# Mutating a minibinder against a bacterial lyase

Target, a bacterial lyase: MIEPLTPGQGARRVWADSQGAVWVSEWNSGHVSRYQPDTGTWTSWELPGDDPSTYAVYVDDTDTVWLSDFTANALVRFDPTTETFAEFRLPHQPGDVRQILGRSREVWGAESSADHLVLIRPTG

Starting minibinder: EKLEVRFFKVPVDYFRIIKDKKGRDVLQVVPTNRYYTLTVYVREDKNGDPVLRFVVKPNKDGQ

A model of the two together, with the target as the first chain:
């Protein structure tokens, strides 16, 4: 088993991308980490905001990474190519999204503490 | 590329993506009380807006 290098990580969910890299949400550190098996390297990024607490991770069919952040009460999108985050704040508090799943061009989150489903998809 | 964000009030504990009989991906929602399962189909109305349709099935397991 290969563990992320971030101290105090607190891994919660894992998801593989199309290249076989493994993405891990780290609840305690507020980081998302990627393991690349072809080089054996870990890379780690801290989520934006103050003291993030990330639980869910999902990698969509474009290799975009989707996370939840309980502190921000948000879904968070991470583009590993540009290393940029976008936040999608949830209007219902607490949402507590522990699970993100998707299908073609759709990303769904379960706001289990708010009894809502959230859907993110392209408009065009 | 622009994204839309939509919210649907649904009693959800967790969900899965499953295949229906025609091989289409549908959401299967398990509500907090666990006495029933909702199969959720995402349809479009006449304006192209997403609407949810639910099929409710009582759970018999664990009686």
């Amino acid at each position: 088993m290969i563990e992320p290098l971030t101290p105090g990580q607190g891994a919660r969910r894992v998801w593989a991308d199309s290249q076989g890299a493994v993405w891990v949400s780290e609840w305690n550190s507020g980081h998302v980490s990627r393991y690349q098996p072809d080089t054996g390297t870990w890379t780690s990024w801290e989520l934006p905001g103050d003291d993030p607490s990330t639980y869910a991770v999902y990698v969509d069919d474009t290799d975009t990474v989707w996370l939840s952040d309980f502190t921000a009460n948000a879904l968070v999108r991470f583009d590993p190519t540009t290393e940029t985050f976008a936040e999608f704040r949830l209007p219902h508090q607490p949402g507590d999204v522990r699970q993100i799943l998707g299908r073609s061009r759709e990303v769904w989150g379960a706001e289990s503490s708010a009894d809502h489903l959230v859907l993110i998809r392209p408009t065009g | 590329e622009k994204l839309e964000v939509r919210f649907f009030k649904v009693p959800v504990d967790y969900f899965r993506i499953i295949k229906d009989k025609k091989g289409r991906d549908v959401l299967q929602v398990v509500p907090t009380n666990r006495y029933y399962t909702l199969t959720v189909y995402v349809r479009e109305d006449k304006n192209g807006d997403p609407v949810l349709r639910f099929v409710v099935k009582p759970n018999k397991d664990g009686q």

All structures and affinities here are computational predictions, not laboratory measurements.

## E44R

Problem: The starting binder is the first parent sequence, the one to beat. What does mutating it with E44R do?

Solution: Predicted affinity decreases, and the parent sequence stays. E44, on the binder's fourth strand, only grazes target R121. The mutant cannot be placed reliably on the target, so its contacts offer no explanation.

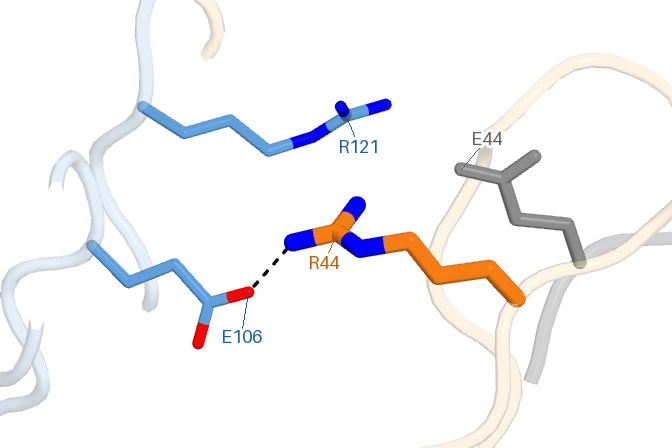
E44R near target E106 and R121, with the old side chain gray, the new one orange and target residues blue. The close-ups each come from a single predicted structure, whose polar contacts are dashed; the description keeps to bonds found in a majority of the models.

## V5I, F7H, Y14F and F15M

Problem: How does the binder fare with V5I, F7H, Y14F and F15M together?

Solution: Predicted affinity is about the same, so none is kept. On the first strand, I5 adds target F88 to valine's contact with I120, while H7 keeps target P91 and V118 but loses L90 and H92. On the second, position 14 still just brushes target Q99, and M15 keeps phenylalanine's contacts and adds target L117. Gains and losses may cancel.

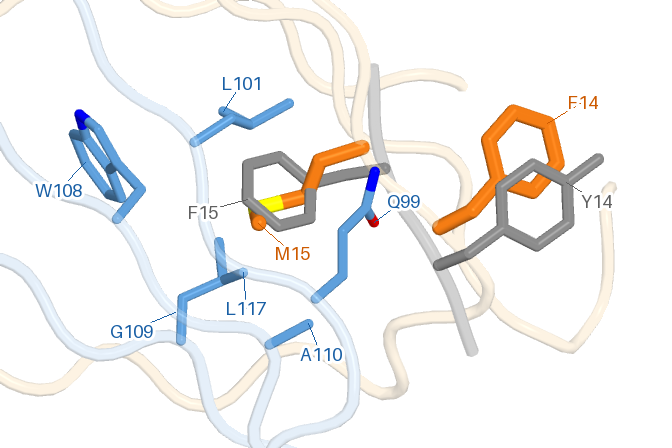
F15M and Y14F with target Q99, L101, W108 and L117.

## R6L, P31D, E44R and V56T

Problem: What follows from combining R6L, P31D, E44R and V56T?

Solution: Predicted affinity increases greatly, and this mutant becomes the parent sequence. L6 keeps the first strand's backbone hydrogen bonding to target L119 and adds a nonpolar contact with it. R44 forms a salt bridge with target E106, hydrogen-bonds to the S104 backbone and lies against R103 despite their like charges. Binder positions 31 and 56 make no lasting target contact before or after.

No single mutation can take the credit. Since E44R alone lowered predicted affinity, its effect probably depends on its companions.

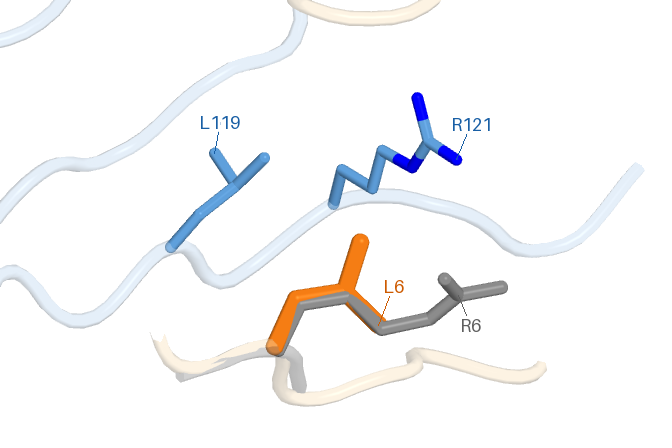
R6L beside target L119 and R121.

## L27F

Problem: What happens when L27F enlarges a nonpolar side chain on the binder's third strand?

Solution: There is a large decrease in predicted affinity, and the mutation is discarded. L27 rests against target W108, whereas the mutant has no dependable bound arrangement. The rigid ring may be too bulky for the space leucine fills.

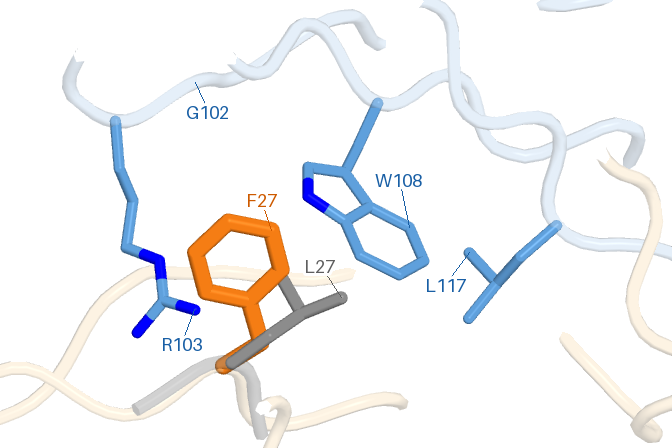
L27F among target G102, R103, W108 and L117.

## F15S

Problem: How does the binder's second strand respond to F15S?

Solution: Predicted affinity decreases sharply, so F15 stays. It lies against target Q99, I100, L101, W108, G109, A110 and L117, and its backbone hydrogen-bonds to Q99. With serine, no trustworthy complex emerges. A small polar side chain probably leaves this largely nonpolar patch unfilled.

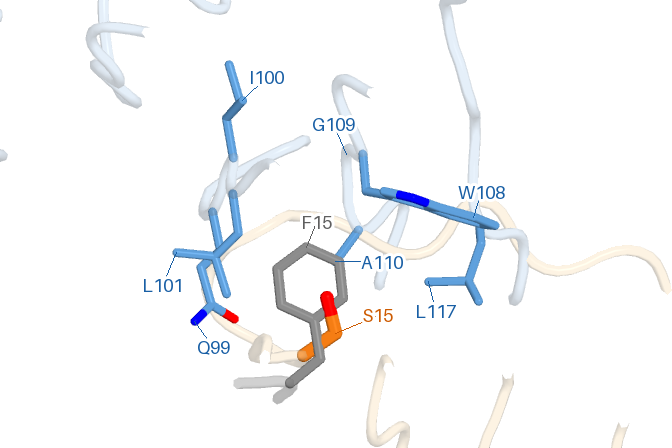
F15S overlaid on the parent's pose, with target Q99, L101, W108 and A110.

## R44L

Problem: What does trading charge for a nonpolar side chain with R44L do?

Solution: The mutant shows a steep decrease in predicted affinity and is dropped. L44 touches target W108 but gives up arginine's salt bridge to E106, hydrogen bond to S104 and contact with R103. Binder V42 also loses its hold on target R103 and W108. New contacts from binder F8 and I17 apparently cannot compensate, suggesting that arginine's polar interactions matter in this parent.

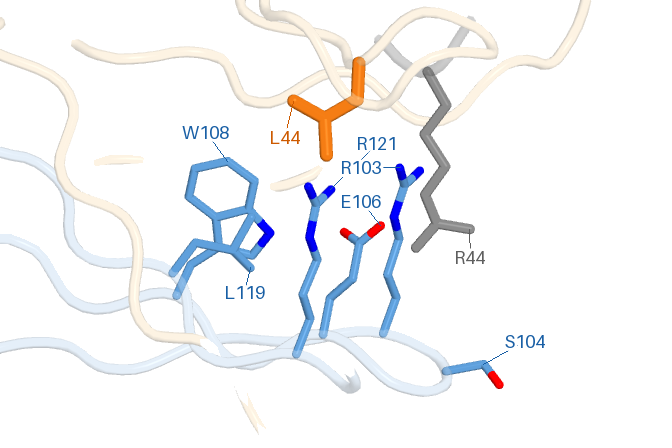
R44L with target R103, S104, E106 and W108.

## V5Y

Problem: How does V5Y, on the binder's first strand, affect the prediction?

Solution: Predicted affinity decreases by a wide margin, and V5 remains. Valine sits against target I120, while the tyrosine mutant's placement is uncertain. Isoleucine was tolerated in an earlier combination, so the site may accept a little more bulk but not a large ring with a hydroxyl.

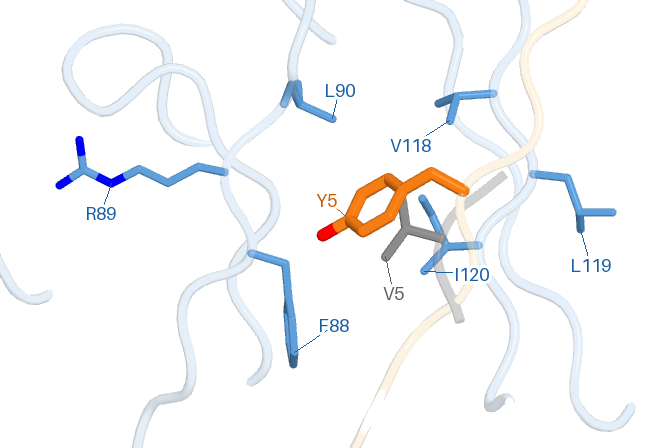
V5Y near target F88, L90, V118 and I120.

## F15D, I17G, D25N and V42T

Problem: What is the joint effect of F15D, I17G, D25N and V42T?

Solution: A large decrease in predicted affinity rules out the set, and no reliable complex is modelled. In the parent, F15 covers the patch around target L101 and W108, and I17 grazes L101 and G102. Binder D25 and V42 both make backbone hydrogen bonds to target R103, with V42 also touching W108. Placing a charge in the nonpolar patch is a plausible cause, but it is not isolated.

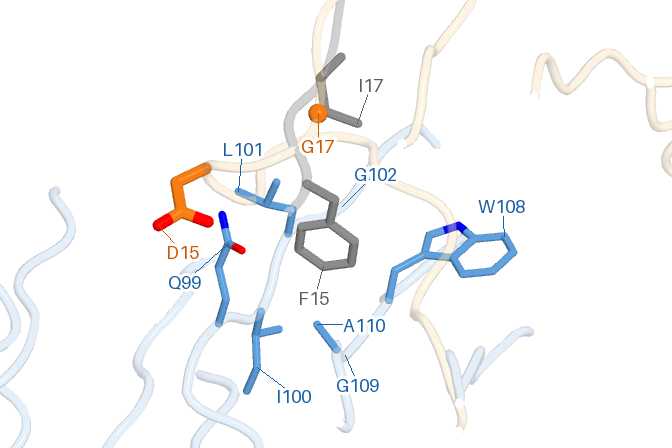
F15D and I17G overlaid on the parent's pose, with target Q99, L101, G102 and W108.

## T32S

Problem: What comes of removing a methyl group from the binder's third strand with T32S?

Solution: Predicted affinity increases, and S32 joins the parent sequence. Neither threonine nor serine has a persistent target contact here, so the interface does not explain the gain.

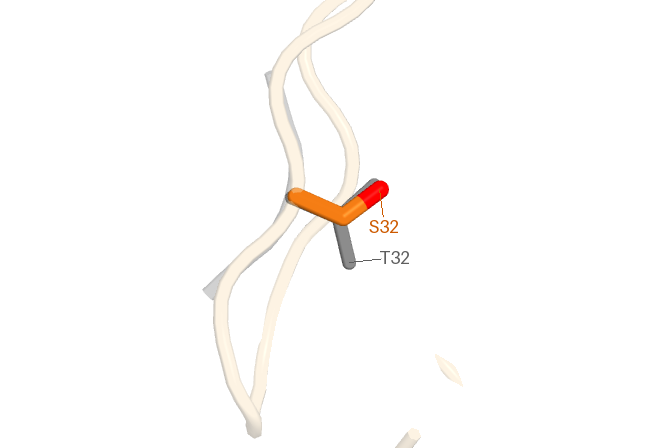
T32S, with no target residue near enough to draw.

## E4D, V5A, K9T and R43I

Problem: Where do E4D, V5A, K9T and R43I together take the binder?

Solution: Predicted affinity decreases heavily, leaving the parent sequence in place. In the parent, E4 makes backbone hydrogen bonds and a salt bridge with target R121, V5 meets I120, K9 meets H116 and R43 skims R103. The mutant has no convincing docked position. Shortening three side chains along the first strand may weaken its grip, though their separate effects are unknown.

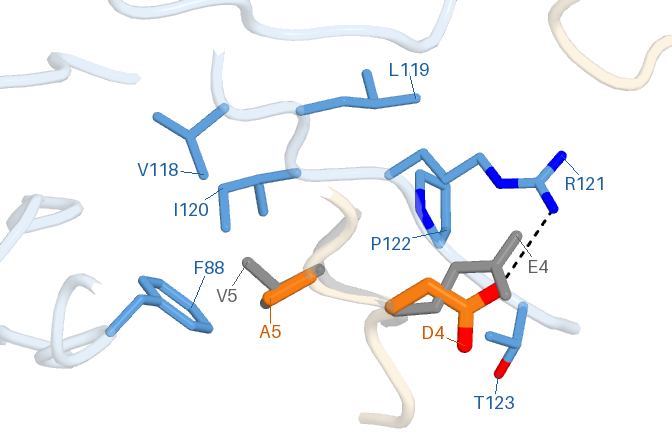
E4D and V5A with target F88, I120, R121 and T123.

## F7Q

Problem: What does F7Q do to the binder's first strand?

Solution: It brings a large decrease in predicted affinity and is rejected. F7 nestles against target L90, P91, H92 and V118, while the mutant cannot be positioned with confidence. Histidine was tolerated in combination, so a flat ring may matter more here than strictly nonpolar character.

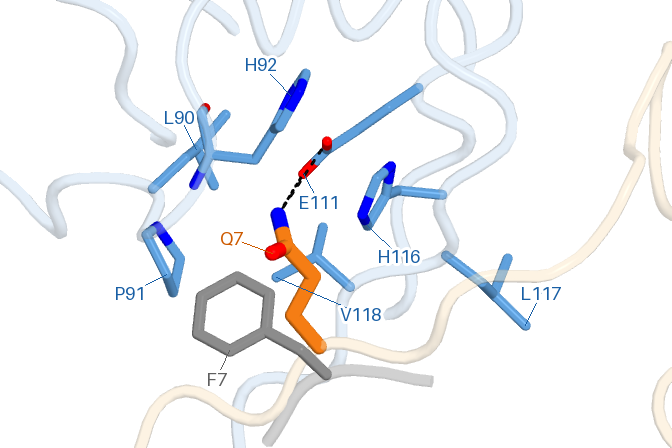
F7Q among target L90, P91, H92 and V118.

## F15M

Problem: How does F15M perform on its own in the current parent sequence?

Solution: Predicted affinity increases, and the mutation is carried forward. M15 keeps the backbone hydrogen bond to target Q99 and the contacts with Q99, L101, W108, G109 and A110, but loses I100 and L117. Binder V12 now touches target L117 and hydrogen-bonds through its backbone to S112, while binder I17 settles against L101. Flexible methionine may fill the patch while letting its neighbours draw closer.

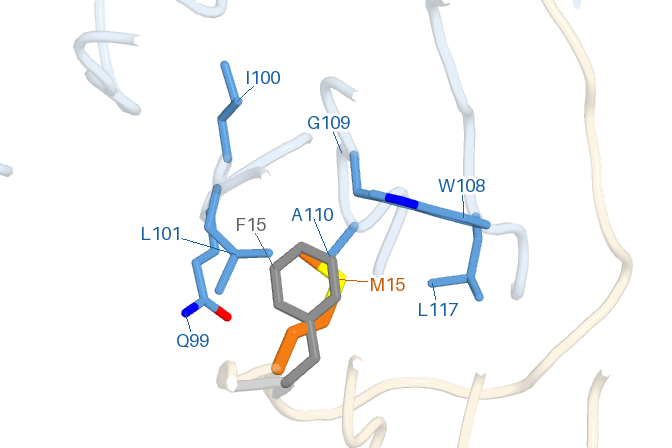
F15M with target Q99, L101, W108, A110 and L117.

## D13Q

Problem: What follows when D13Q removes a charge from the binder's second strand?

Solution: Predicted affinity holds steady, and D13 is retained. Both side chains only brush target S112, so the charge seems unimportant. Binder G48 loses a backbone hydrogen bond to target R121 at no evident cost.

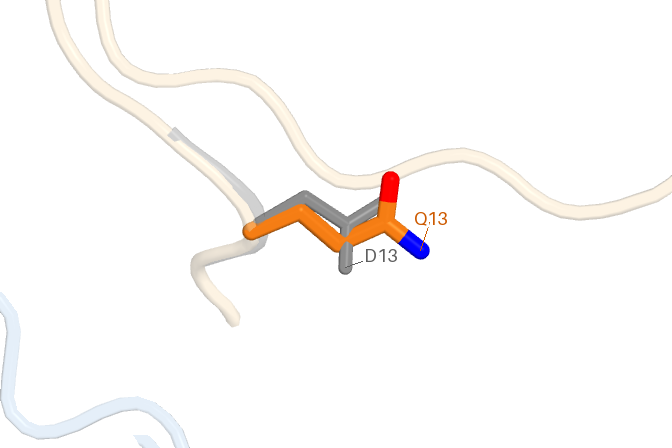
D13Q, with no target residue close enough to show.

## K9R

Problem: What is the effect of K9R, which swaps one positive side chain for another?

Solution: Predicted affinity hardly moves, so the parent keeps K9. Either residue leans on target H116 from the first strand, and arginine gains no new partner.

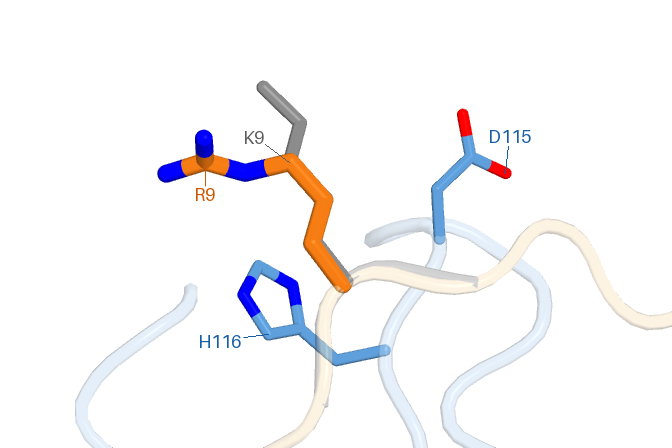
K9R beside target D115 and H116.

## D49Y

Problem: How does D49Y, on the binder's fifth strand, turn out?

Solution: Predicted affinity is essentially unchanged, and the mutation is not adopted. Tyrosine reduces aspartate's salt bridge with target R121 to a glancing contact. Binder E1 also loses its salt bridge to target R105, while binder P50 gains contact with L119. These salt bridges appear dispensable, or their loss is offset.

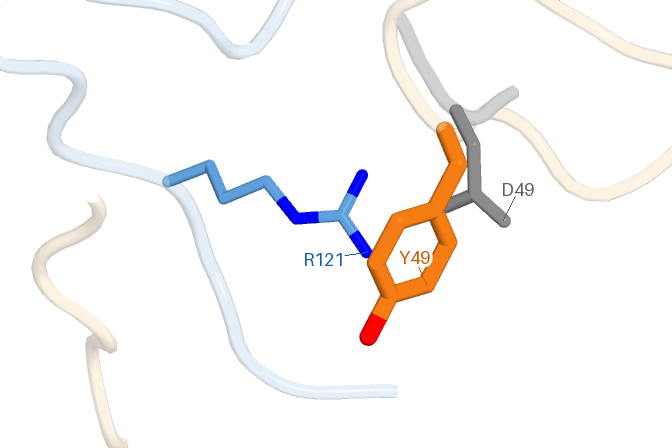
D49Y next to target R121.

## E1S, L3K, F7M and R44Q

Problem: What results from making E1S, L3K, F7M and R44Q at once?

Solution: Predicted affinity decreases markedly, and all four are set aside. S1 loses the salt bridge to target R105 and the contact with P122. K3 keeps target F88 but loses I120 and P122, and M7 exchanges target L90 and H92 for H116. Q44 hydrogen-bonds to target E106 but lacks the salt bridge and the bond to S104. Binder K2 also loses its backbone pairing with target T123. The losses may add up, but none can be singled out.

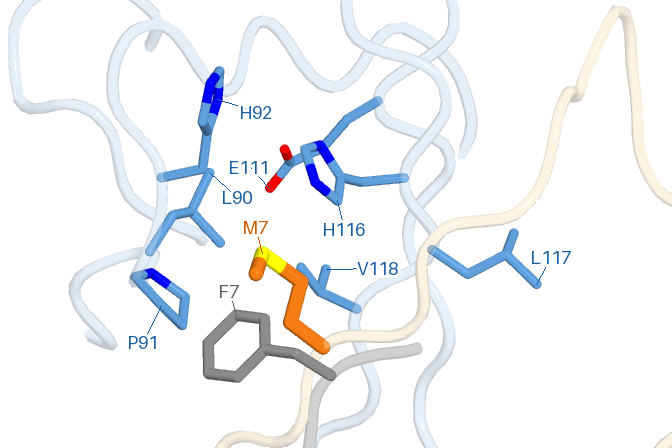
F7M with target L90, P91, H92, H116 and V118.

## E4D

Problem: What does E4D do by itself?

Solution: Predicted affinity stays level, and E4 remains. D4 preserves the backbone pairing and salt bridge with target R121 and adds hydrogen bonds to T123, while binder E1 loses its salt bridge to target R105. Either acid seems to suit this spot, so E4D alone is unlikely to explain the earlier combination's decrease.

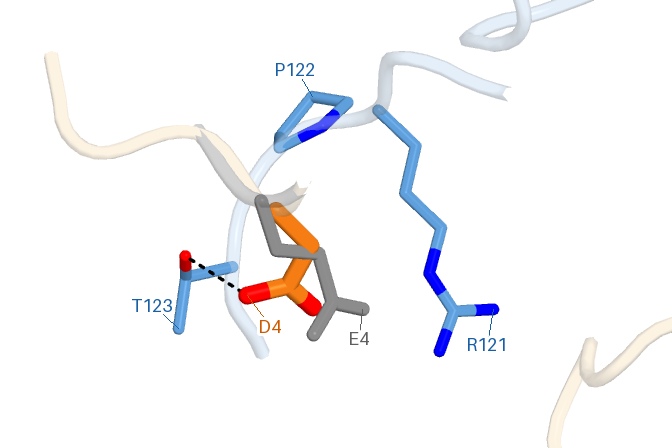
E4D alongside target R121, P122 and T123.

## K2T, L3W, M15S and R44H

Problem: How do K2T, L3W, M15S and R44H fare as a group?

Solution: The decrease in predicted affinity is large, so the parent sequence stands. In the parent, K2 pairs with the backbone of target T123, L3 contacts F88, I120 and P122, M15 covers the W108 patch and R44 bridges to E106. The mutant yields no credible complex. Serine at position 15 was costly before and is a likely contributor, though the others may share the blame.

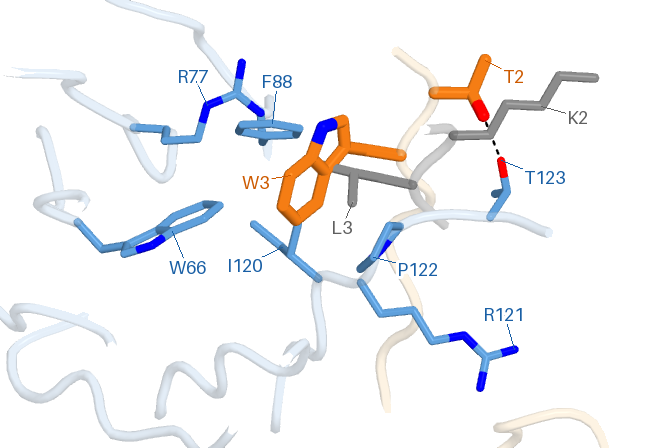
L3W and K2T near target F88, I120, P122 and T123.

## The best design

The best design carries R6L, F15M, P31D, T32S, E44R and V56T. Its interface is modelled with confidence, and its predicted affinity is far above that of the starting binder.

Final sequence: EKLEVLFFKVPVDYMRIIKDKKGRDVLQVVDSNRYYTLTVYVRRDKNGDPVLRFVTKPNKDGQ

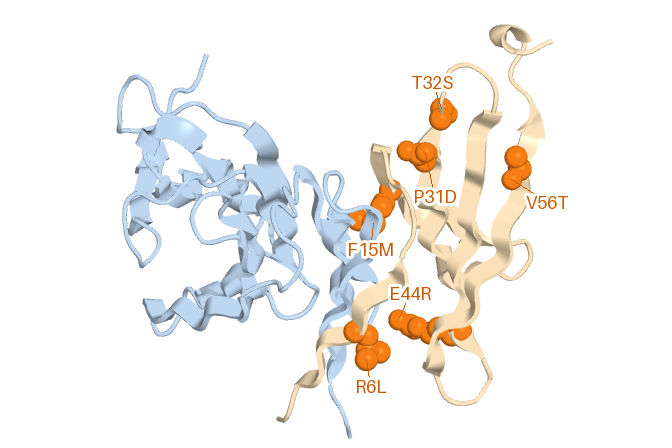
The final complex, with the target pale blue, the binder pale orange and side chains that differ from the start as orange spheres.

## What this target wants

The predictions favor a binder whose residues 2 to 10 pair, backbone to backbone, with the target stretch from T123 to D115. Along it, they favor leucine at position 3, a modest branched side chain at 5 against target I120, and a ring at 7 against P91 and V118. Leucine at 6 adds contact with target L119, though it was never tested alone. Either acid at 4 can pair with target R121.

Around target L101 and W108, the predictions favor a sizeable nonpolar side chain at binder position 15, with methionine ahead of phenylalanine, and leucine at 27. Arginine at 44, facing target E106, is favored in the improved design but not as a lone change to the starting one. Binder positions 9, 13 and 49 tolerate the substitutions tried singly.

The predictions argue against large rings at binder positions 5 and 27, glutamine at 7, small polar residues at 15 and leucine at 44.